# Side-chain replacements in a nanobody against a Halanaerobium NADH dehydrogenase subunit

A methionine on the target's last helix sat in the midst of the modelled binding site, flanked by a second helix and by the acidic end of the chain. The target was the NADH dehydrogenase (ubiquinone) 24 kDa subunit from Halanaerobium, possibly just one domain of it, and the binder was a nanobody. All structures and binding outcomes described here were computed, not measured.

Target sequence: MVKVQICVGSHCSLVGALNILETLENLKEDYPEQIKIERVKCMDRCGDIKNAPVVKVDDELLTSAQNQVVISKVMERVE

Starting nanobody: QWQLVESGGGLVQAGGSLRLSCTASGFTFSNYINGWYRQTAGNEREWVAFIFPRGMTLYADSVKGRFTISRDNAKNTVYLQMNSLKPEDTAVYYCAARKTHRPLFDSGRVDYWGQGTPVTVSS

Folding the sequences together gives this model.
């Protein structure tokens, strides 16, 4: 089970978090019971515009997260 | 002996469309993650799109909404429908098949490559 926490606060949503979330939901459909997605509003780093969007994959914090990087980290952890 | 054969490339004006095809022989394409990469001179091959054995598709952000990857398992063929083409899409397009999703996007882990089909988008 890979746990993905994604910031959906106002700032992160404006800079791409919603596109990342959409992709994660698609992956979850193809890897049922292997991906848990948790929407959060704050992960300590979200107040700084330079860090947005913020995503955490298990224990790995990703700042300025790009869709391809997030997918790569998740795919490393599924069967 | 395996083979990947691409076709469908060419010259098109911006805003136009092309459909690339890639047919595999010597192995069963549907057991692989199938996809397309593209390359401009002096650069590494850049991931464009994948289709997974179970049918899930992924797209690079630069092509999402404009390109559609599909597969016909009976024909052992993968397609890339490229719409709303831009000059920035000019590249040699390579068909690829890979077994592993770890690491997913690294071109160094592709098991089979086609020879490439050039696409030129003029303004």
């Amino acid at each position: 089970m890979v746990k993905v926490q994604i910031c959906v606060g106002s700032h992160c949503s404006l800079v791409g978090a919603l596109n990342i979330l959409e992709t994660l939901e698609n992956l979850k459909e193809d890897y049922p019971e292997q991906i848990k997605i948790e929407r959060v509003k704050c992960m300590d780093r979200c107040g700084d515009i330079k860090n947005a969007p913020v995503v955490k994959v298990d224990d790995e914090l990703l700042t300025s997260a790009q869709n391809q990087v997030v997918i790569s980290k998740v795919m490393e952890r599924v069967e | 002996q395996w083979q990947l054969v691409e076709s469908g490339g060419g010259l098109v004006q911006a805003g136009g469309s092309l459909r690339l095809s890639c047919t595999a022989s010597g192995f069963t394409f549907s057991n692989y993650i199938n996809g397309w990469y593209r390359q401009t001179a002096g650069n590494e091959r850049e991931w464009v799109a994948f289709i997974f054995p179970r049918g899930m598709t992924l797209y690079a952000d630069s092509v999402k909404g404009r390109f559609t990857i599909s597969r016909d398992n009976a024909k052992n063929t993968v397609y890339l429908q490229m719409n709303s083409l831009k000059p920035e899409d000019t590249a040699v397009y390579y068909c690829a098949a890979r077994k592993t999703h770890r690491p997913l996007f690294d071109s160094g882990r592709v098991d089979y490559w086609g020879q490439g089909t050039p696409v030129t988008v003029s303004s």

Numbering runs sequentially along each chain, without an antibody scheme. In the starting model, the nanobody's F52, H101 and L104 gathered around that methionine, target M75. CDR2 also reached target L27 and D30, CDR3 followed the last helix out to E79, and framework residue W47 rested on target Q68. Each mutant was made from, and compared with, the best design up to that point, called the current lead.

1. R54Y replaced a CDR2 arginine that hydrogen-bonded to the backbone of target D30. The mutant was expected to reduce affinity sharply. No reliable arrangement of the complex emerged, so the cause was uncertain: the bond may have mattered in this design, or the rigid ring may have been hard to accommodate.

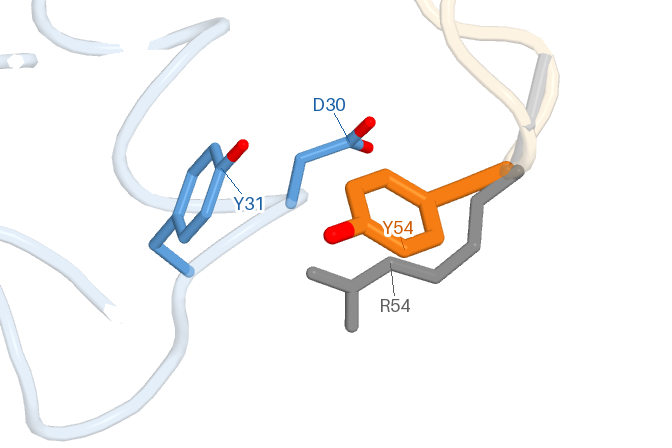
R54Y laid onto the earlier design's pose, with the old side chain in gray, the new one in orange and target D30 and Y31 in blue. The close-ups each come from a single predicted structure, whose polar contacts are dashed; the text goes by what most predictions agree on, which may be fewer bonds.

2. H101L changed a CDR3 histidine that lay against target M75, V78 and E79 and hydrogen-bonded to the backbones of M75 and V78. The calculation strongly disfavored it and could not place the nanobody with confidence. Leucine has no polar side-chain atoms, so losing those bonds was a plausible cause.

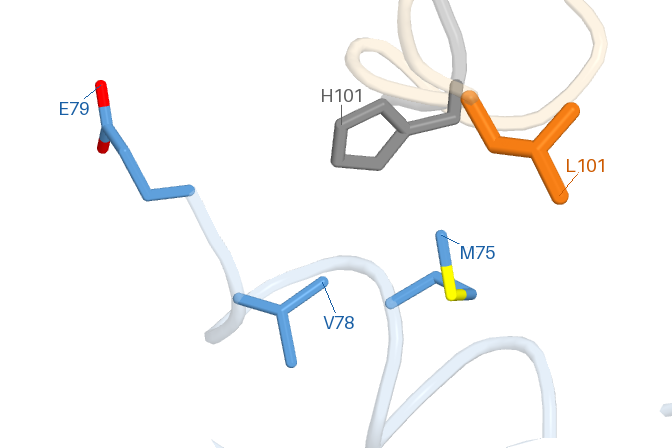
H101L beside target M75, V78 and E79.

3. M56S shortened a CDR2 methionine that rested on target L27 and D30. A large gain in affinity was predicted, and the mutant became the current lead. Serine kept both contacts, hydrogen-bonded to the backbones of N26 and D30 and to the D30 side chain, and also bonded to D30 through its own backbone. Nanobody R54 lost its bond to the D30 backbone, but F52 settled against target L27, D30 and Y31. The small polar residue probably let the whole loop sit closer.

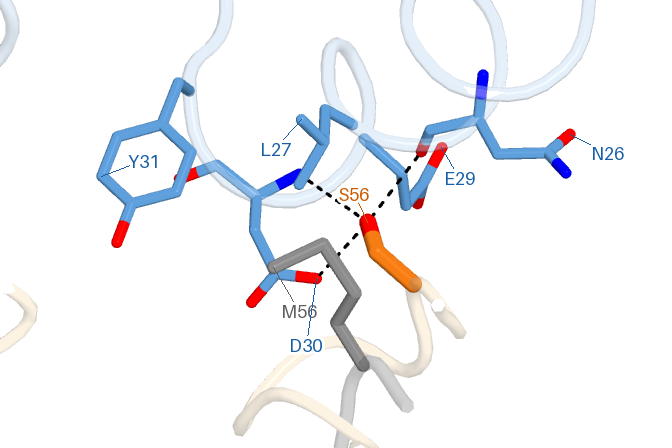
M56S with target N26, L27, E29, D30 and Y31.

4. P103K exchanged a CDR3 proline that only grazed target E76. It was predicted to be helpful and joined M56S in the current lead. The backbone of K103 now hydrogen-bonded to E76, and neighboring R102 gained a bond to the target backbone at M75, although L104 lost contact with that methionine. Proline lacks an amide hydrogen and restricts loop shape, so its removal may have mattered more than the added charge.

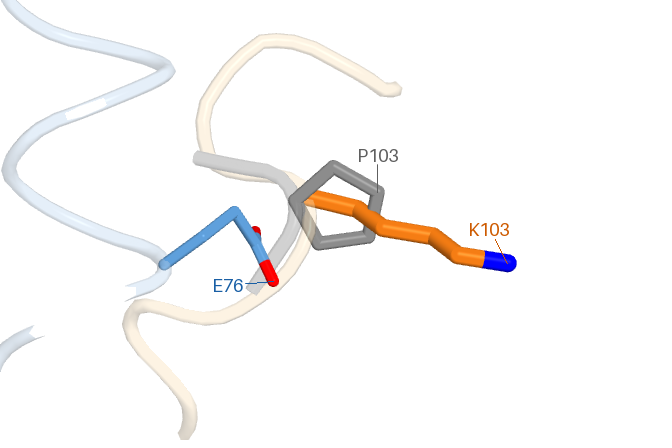
P103K next to target E76.

5. S56T added a methyl group to the serine that bonded to target N26 and D30 and touched L27. This was expected to reduce affinity. Threonine kept much of the network but lost the bond to the D30 backbone. Also gone were the nanobody's G55 bond to D30, its L58 contact with L27 and its K64 salt bridge with target E22. Even a small branch apparently shifted the loop.

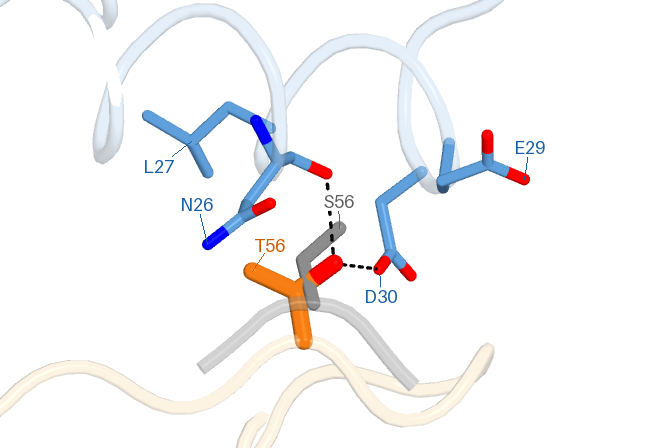
S56T with target N26, L27, E29 and D30.

6. H101Y put a larger ring in place of the histidine, which in the current lead hydrogen-bonded to target Y31 as well as the M75 and V78 backbones. The replacement was predicted to be very harmful. Tyrosine still bonded to Y31 and touched M75 and E79, but the backbone bonds disappeared, and nanobody F52 came away from D30 and Y31. A hydroxyl at the far end of a ring seemed a poor substitute for histidine's nitrogens.

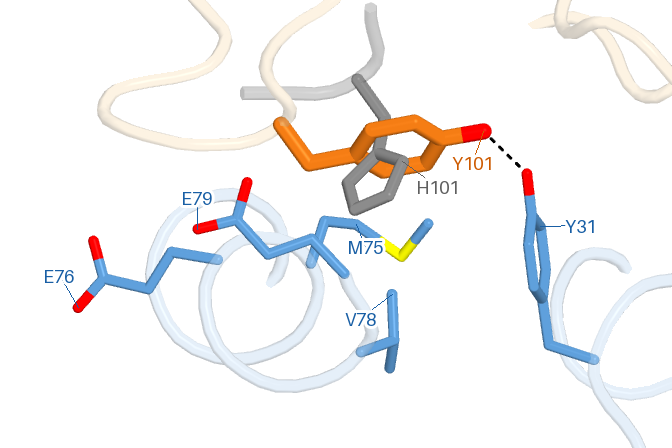
H101Y among target Y31, M75, E76, V78 and E79.

7. F105L trimmed a CDR3 phenylalanine that lay across target Q68, I71 and S72. Predicted affinity fell steeply. Leucine reached only Q68, suggesting that hydrophobic character alone was insufficient and that the broad ring was needed to span adjacent turns of the helix.

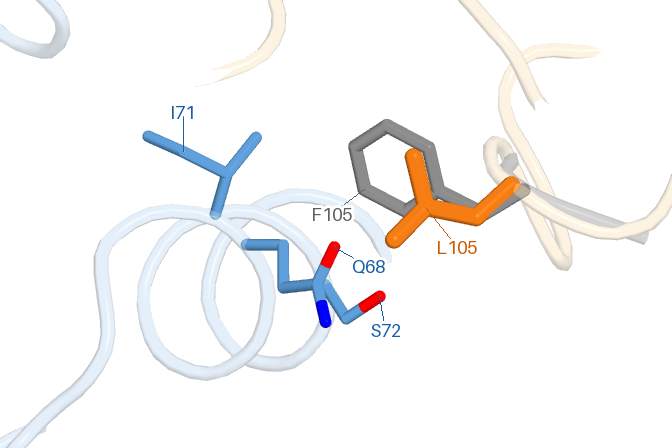
F105L against target Q68, I71 and S72.

8. F105S swapped the same ring, with its contacts to target Q68, I71 and S72, for a small polar group. It was heavily disfavored by the calculation. There was no trustworthy pose to inspect, but serine would presumably have left that stretch of helix uncovered.

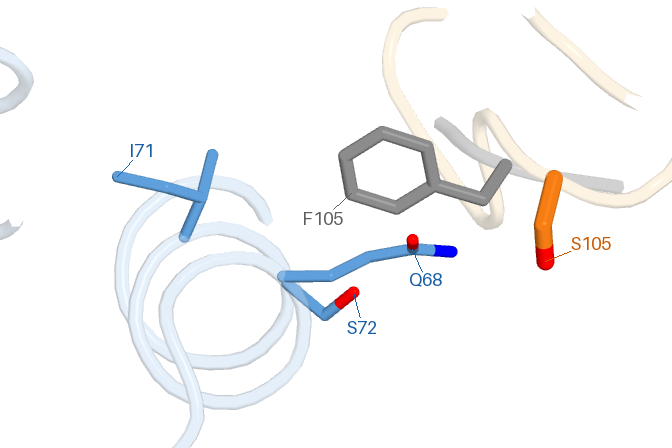
F105S laid onto the earlier design's pose, with target Q68, I71 and S72.

9. L58F enlarged a CDR2 leucine in contact with target L27. The mutant was expected to reduce affinity greatly. Phenylalanine touched both T23 and L27, but nanobody S56 lost its L27 contact and its bond to the D30 backbone, while H101 lost its bond to target Y31. The extra bulk probably gained a local contact at the expense of the surrounding fit.

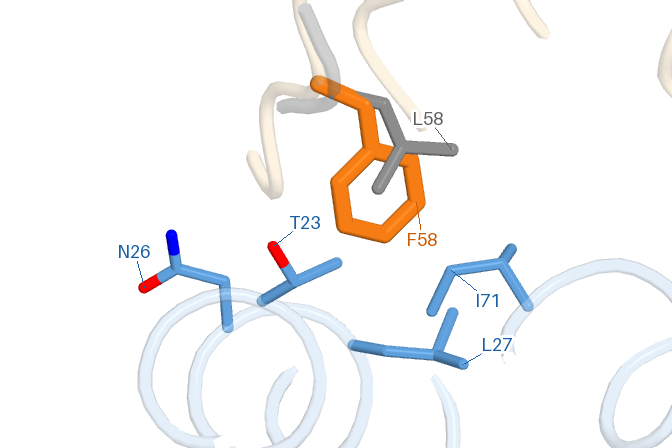
L58F near target T23, N26, L27 and I71.

10. N34M altered a CDR1 asparagine that had no consistent contact with the target. The calculation favored it, and it was carried forward with M56S and P103K. Methionine made no consistent contact either, so the interface did not explain the gain. Better internal support for the binding loops was one untested possibility.

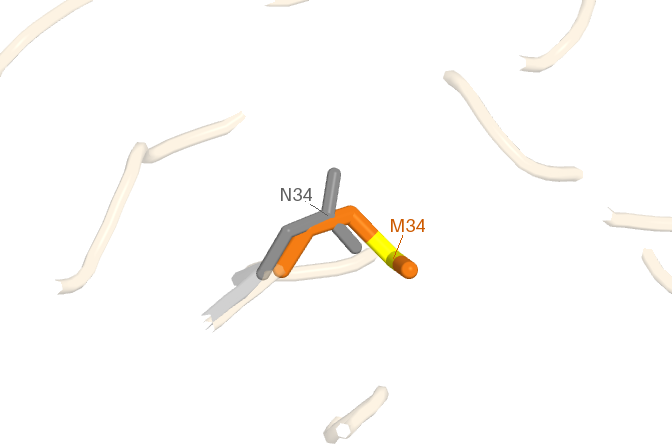
N34M, with no target residue close enough to be drawn.

11. L58N placed a polar amide where leucine now touched both target L27 and I71. The prediction was a large loss of affinity. Asparagine merely brushed T23, L27, N67 and I71, and nanobody S56 lost part of its hold on D30. Since asparagine is close to leucine in size, the result pointed to a need for nonpolar surface between the two target helices.

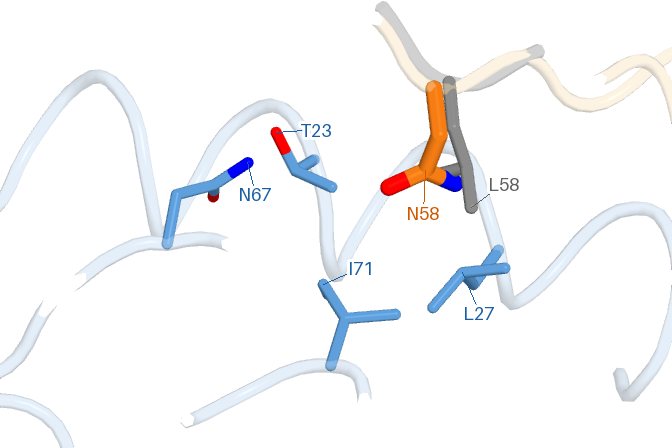
L58N near target T23, L27, N67 and I71.

12. H101F substituted an all-carbon ring for the histidine bonded to target Y31 and the M75 and V78 backbones. It was predicted to be severely harmful. Phenylalanine lay against M75, V78 and E79 but made none of those hydrogen bonds, and nanobody F52 again lost D30 and Y31. Together with the leucine and tyrosine mutants, this suggested that the position depended on precisely placed polar atoms.

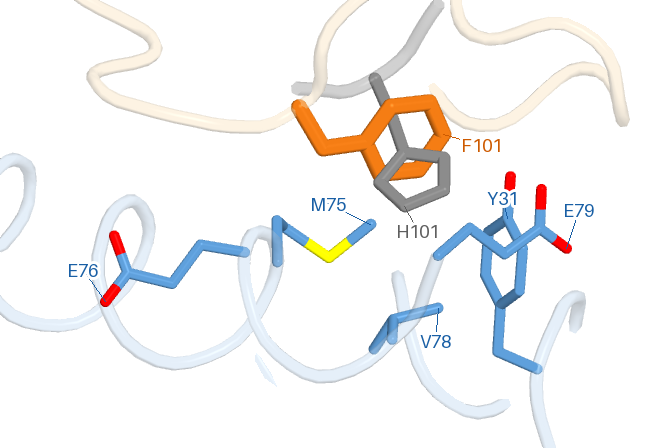
H101F among target Y31, M75, E76, V78 and E79.

13. T57L changed a CDR2 threonine that only skimmed target N26. Affinity was expected to stay about the same, and the current lead was kept. L57 hydrogen-bonded to N26 through its backbone, with no evident benefit. The side chain itself seemed to contribute little, despite sitting between two sensitive positions.

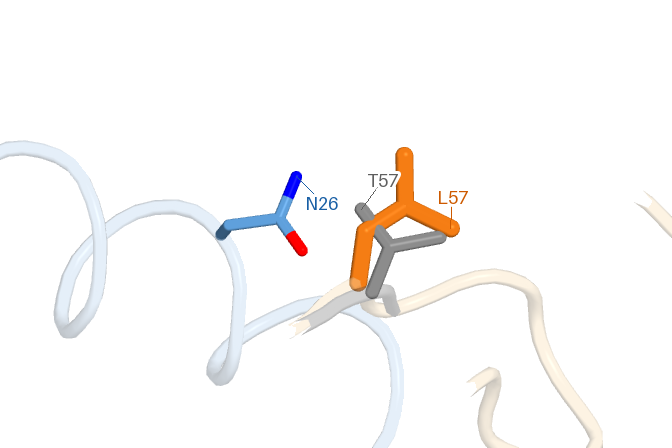
T57L next to target N26.

14. R54A cut back the arginine, which by now lay against target E29 and D30 and bonded to D30 through its own backbone. The replacement was predicted to be harmless, though no better, and was not adopted. Alanine lost E29 but kept the D30 contact and the backbone bond. Positive charge therefore appeared dispensable in this lead, even beside acidic residues. The earlier tyrosine mutant differed both in bulk and in having M56 nearby.

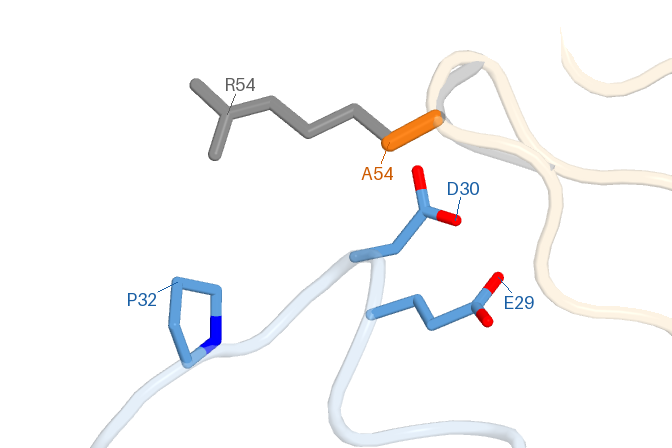
R54A with target E29, D30 and P32.

15. S56M restored the starting methionine in place of the serine bonded to target N26 and D30. The calculation strongly disfavored the reversal. Methionine touched N26, L27 and D30 without hydrogen-bonding to them, and nanobody F52 withdrew from L27, D30 and Y31. This supported the idea that serine both supplied bonds and made room for its neighbors to approach.

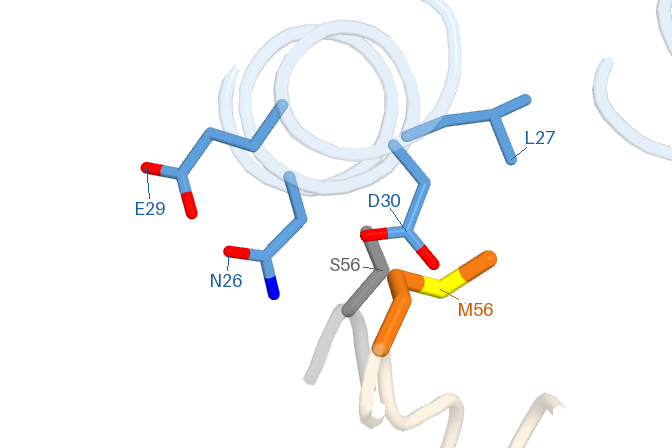
S56M with target N26, L27, E29 and D30.

16. K103A removed the charged side chain from a lysine whose backbone bonded to target E76. Predicted affinity was essentially unchanged, so lysine stayed. Alanine preserved that bond, although nanobody R102 lost its bond to the M75 backbone. The earlier gain at this position thus most likely came from removing proline.

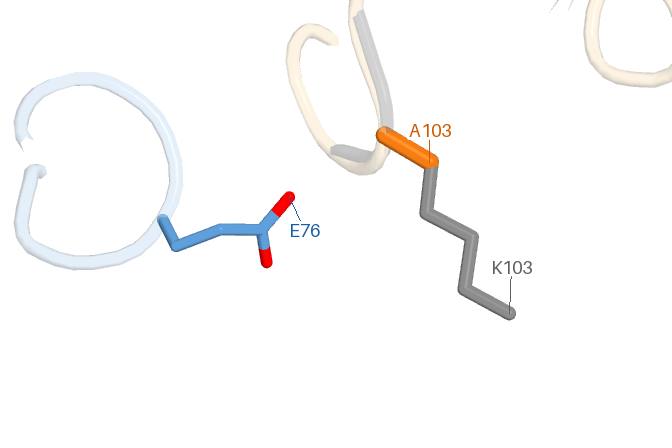
K103A next to target E76.

17. R54K exchanged the arginine lying against target E29 and D30 for another long, positive residue. The calculation had no real preference, and the current lead stood. Lysine reproduced both contacts and the backbone bond to D30. As with alanine, the main chain seemed to do the useful work.

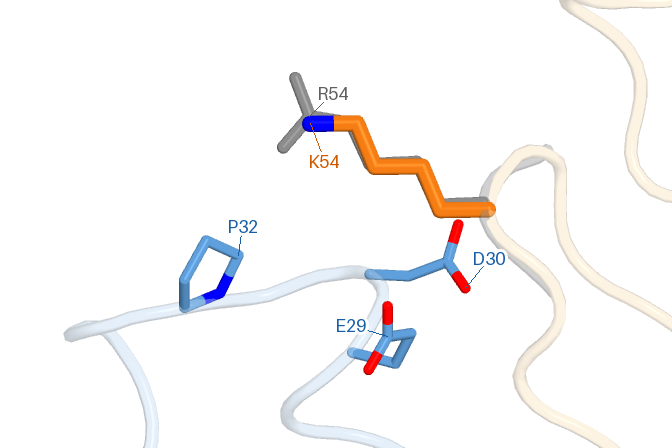
R54K with target E29, D30 and P32.

18. P53I replaced a CDR2 proline in marginal contact with target D30. It was predicted to be neutral and was not carried forward. Isoleucine gained a backbone hydrogen bond to D30, and the contacts did not show why this brought no benefit. The loss of proline's rigidity may have offset it.

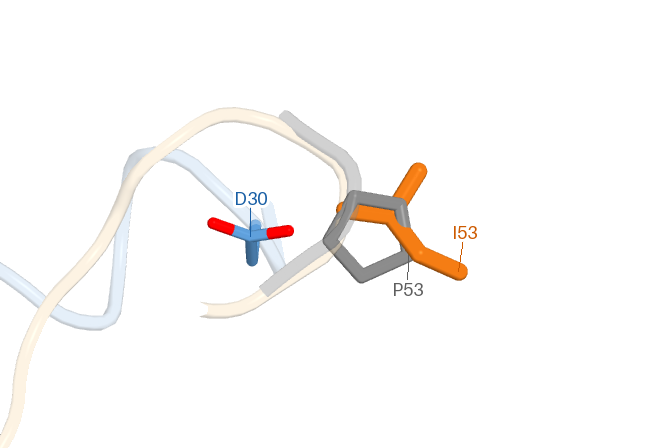
P53I next to target D30.

The best design overall was mutant 10, which carried N34M+M56S+P103K. Its interface was modelled with confidence, and the combined replacements were expected to enhance affinity greatly over the start.

Final nanobody: QWQLVESGGGLVQAGGSLRLSCTASGFTFSNYIMGWYRQTAGNEREWVAFIFPRGSTLYADSVKGRFTISRDNAKNTVYLQMNSLKPEDTAVYYCAARKTHRKLFDSGRVDYWGQGTPVTVSS

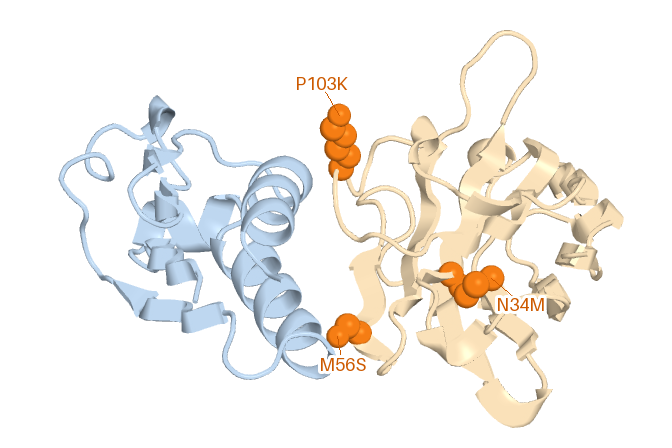
The whole final complex, with the target in pale blue, the nanobody in pale orange and the side chains of N34M+M56S+P103K as orange spheres.

For this target, the predictions favored a binder that hydrogen-bonded closely to the ends of both helices and covered the nonpolar surface between them. Around target N26 and D30, that meant a small, unbranched serine at binder position 56, with F52 alongside and the backbones of residues 54 and 55 bonding to D30. At the target's C-terminal end, it meant histidine at 101 to reach the M75 and V78 backbones, R102 bonding to the same stretch, and a free backbone amide at 103 for E76. Between these anchors, the calculation preferred leucine at 58 against target L27 and I71, and phenylalanine at 105 across Q68, I71 and S72. It also favored methionine at 34, for no visible reason at the interface.

The predictions argued against larger residues at binder position 56, an aromatic or polar residue at 58, leucine or bigger rings at 101, proline at 103 and smaller side chains at 105. Positions 53, 54 and 57 looked more forgiving, although tyrosine at 54 was strongly disfavored in the starting design. Despite the site's acidic residues, positive charge at 54 or 103 appeared optional, and close fit and well-placed hydrogen bonds counted for more.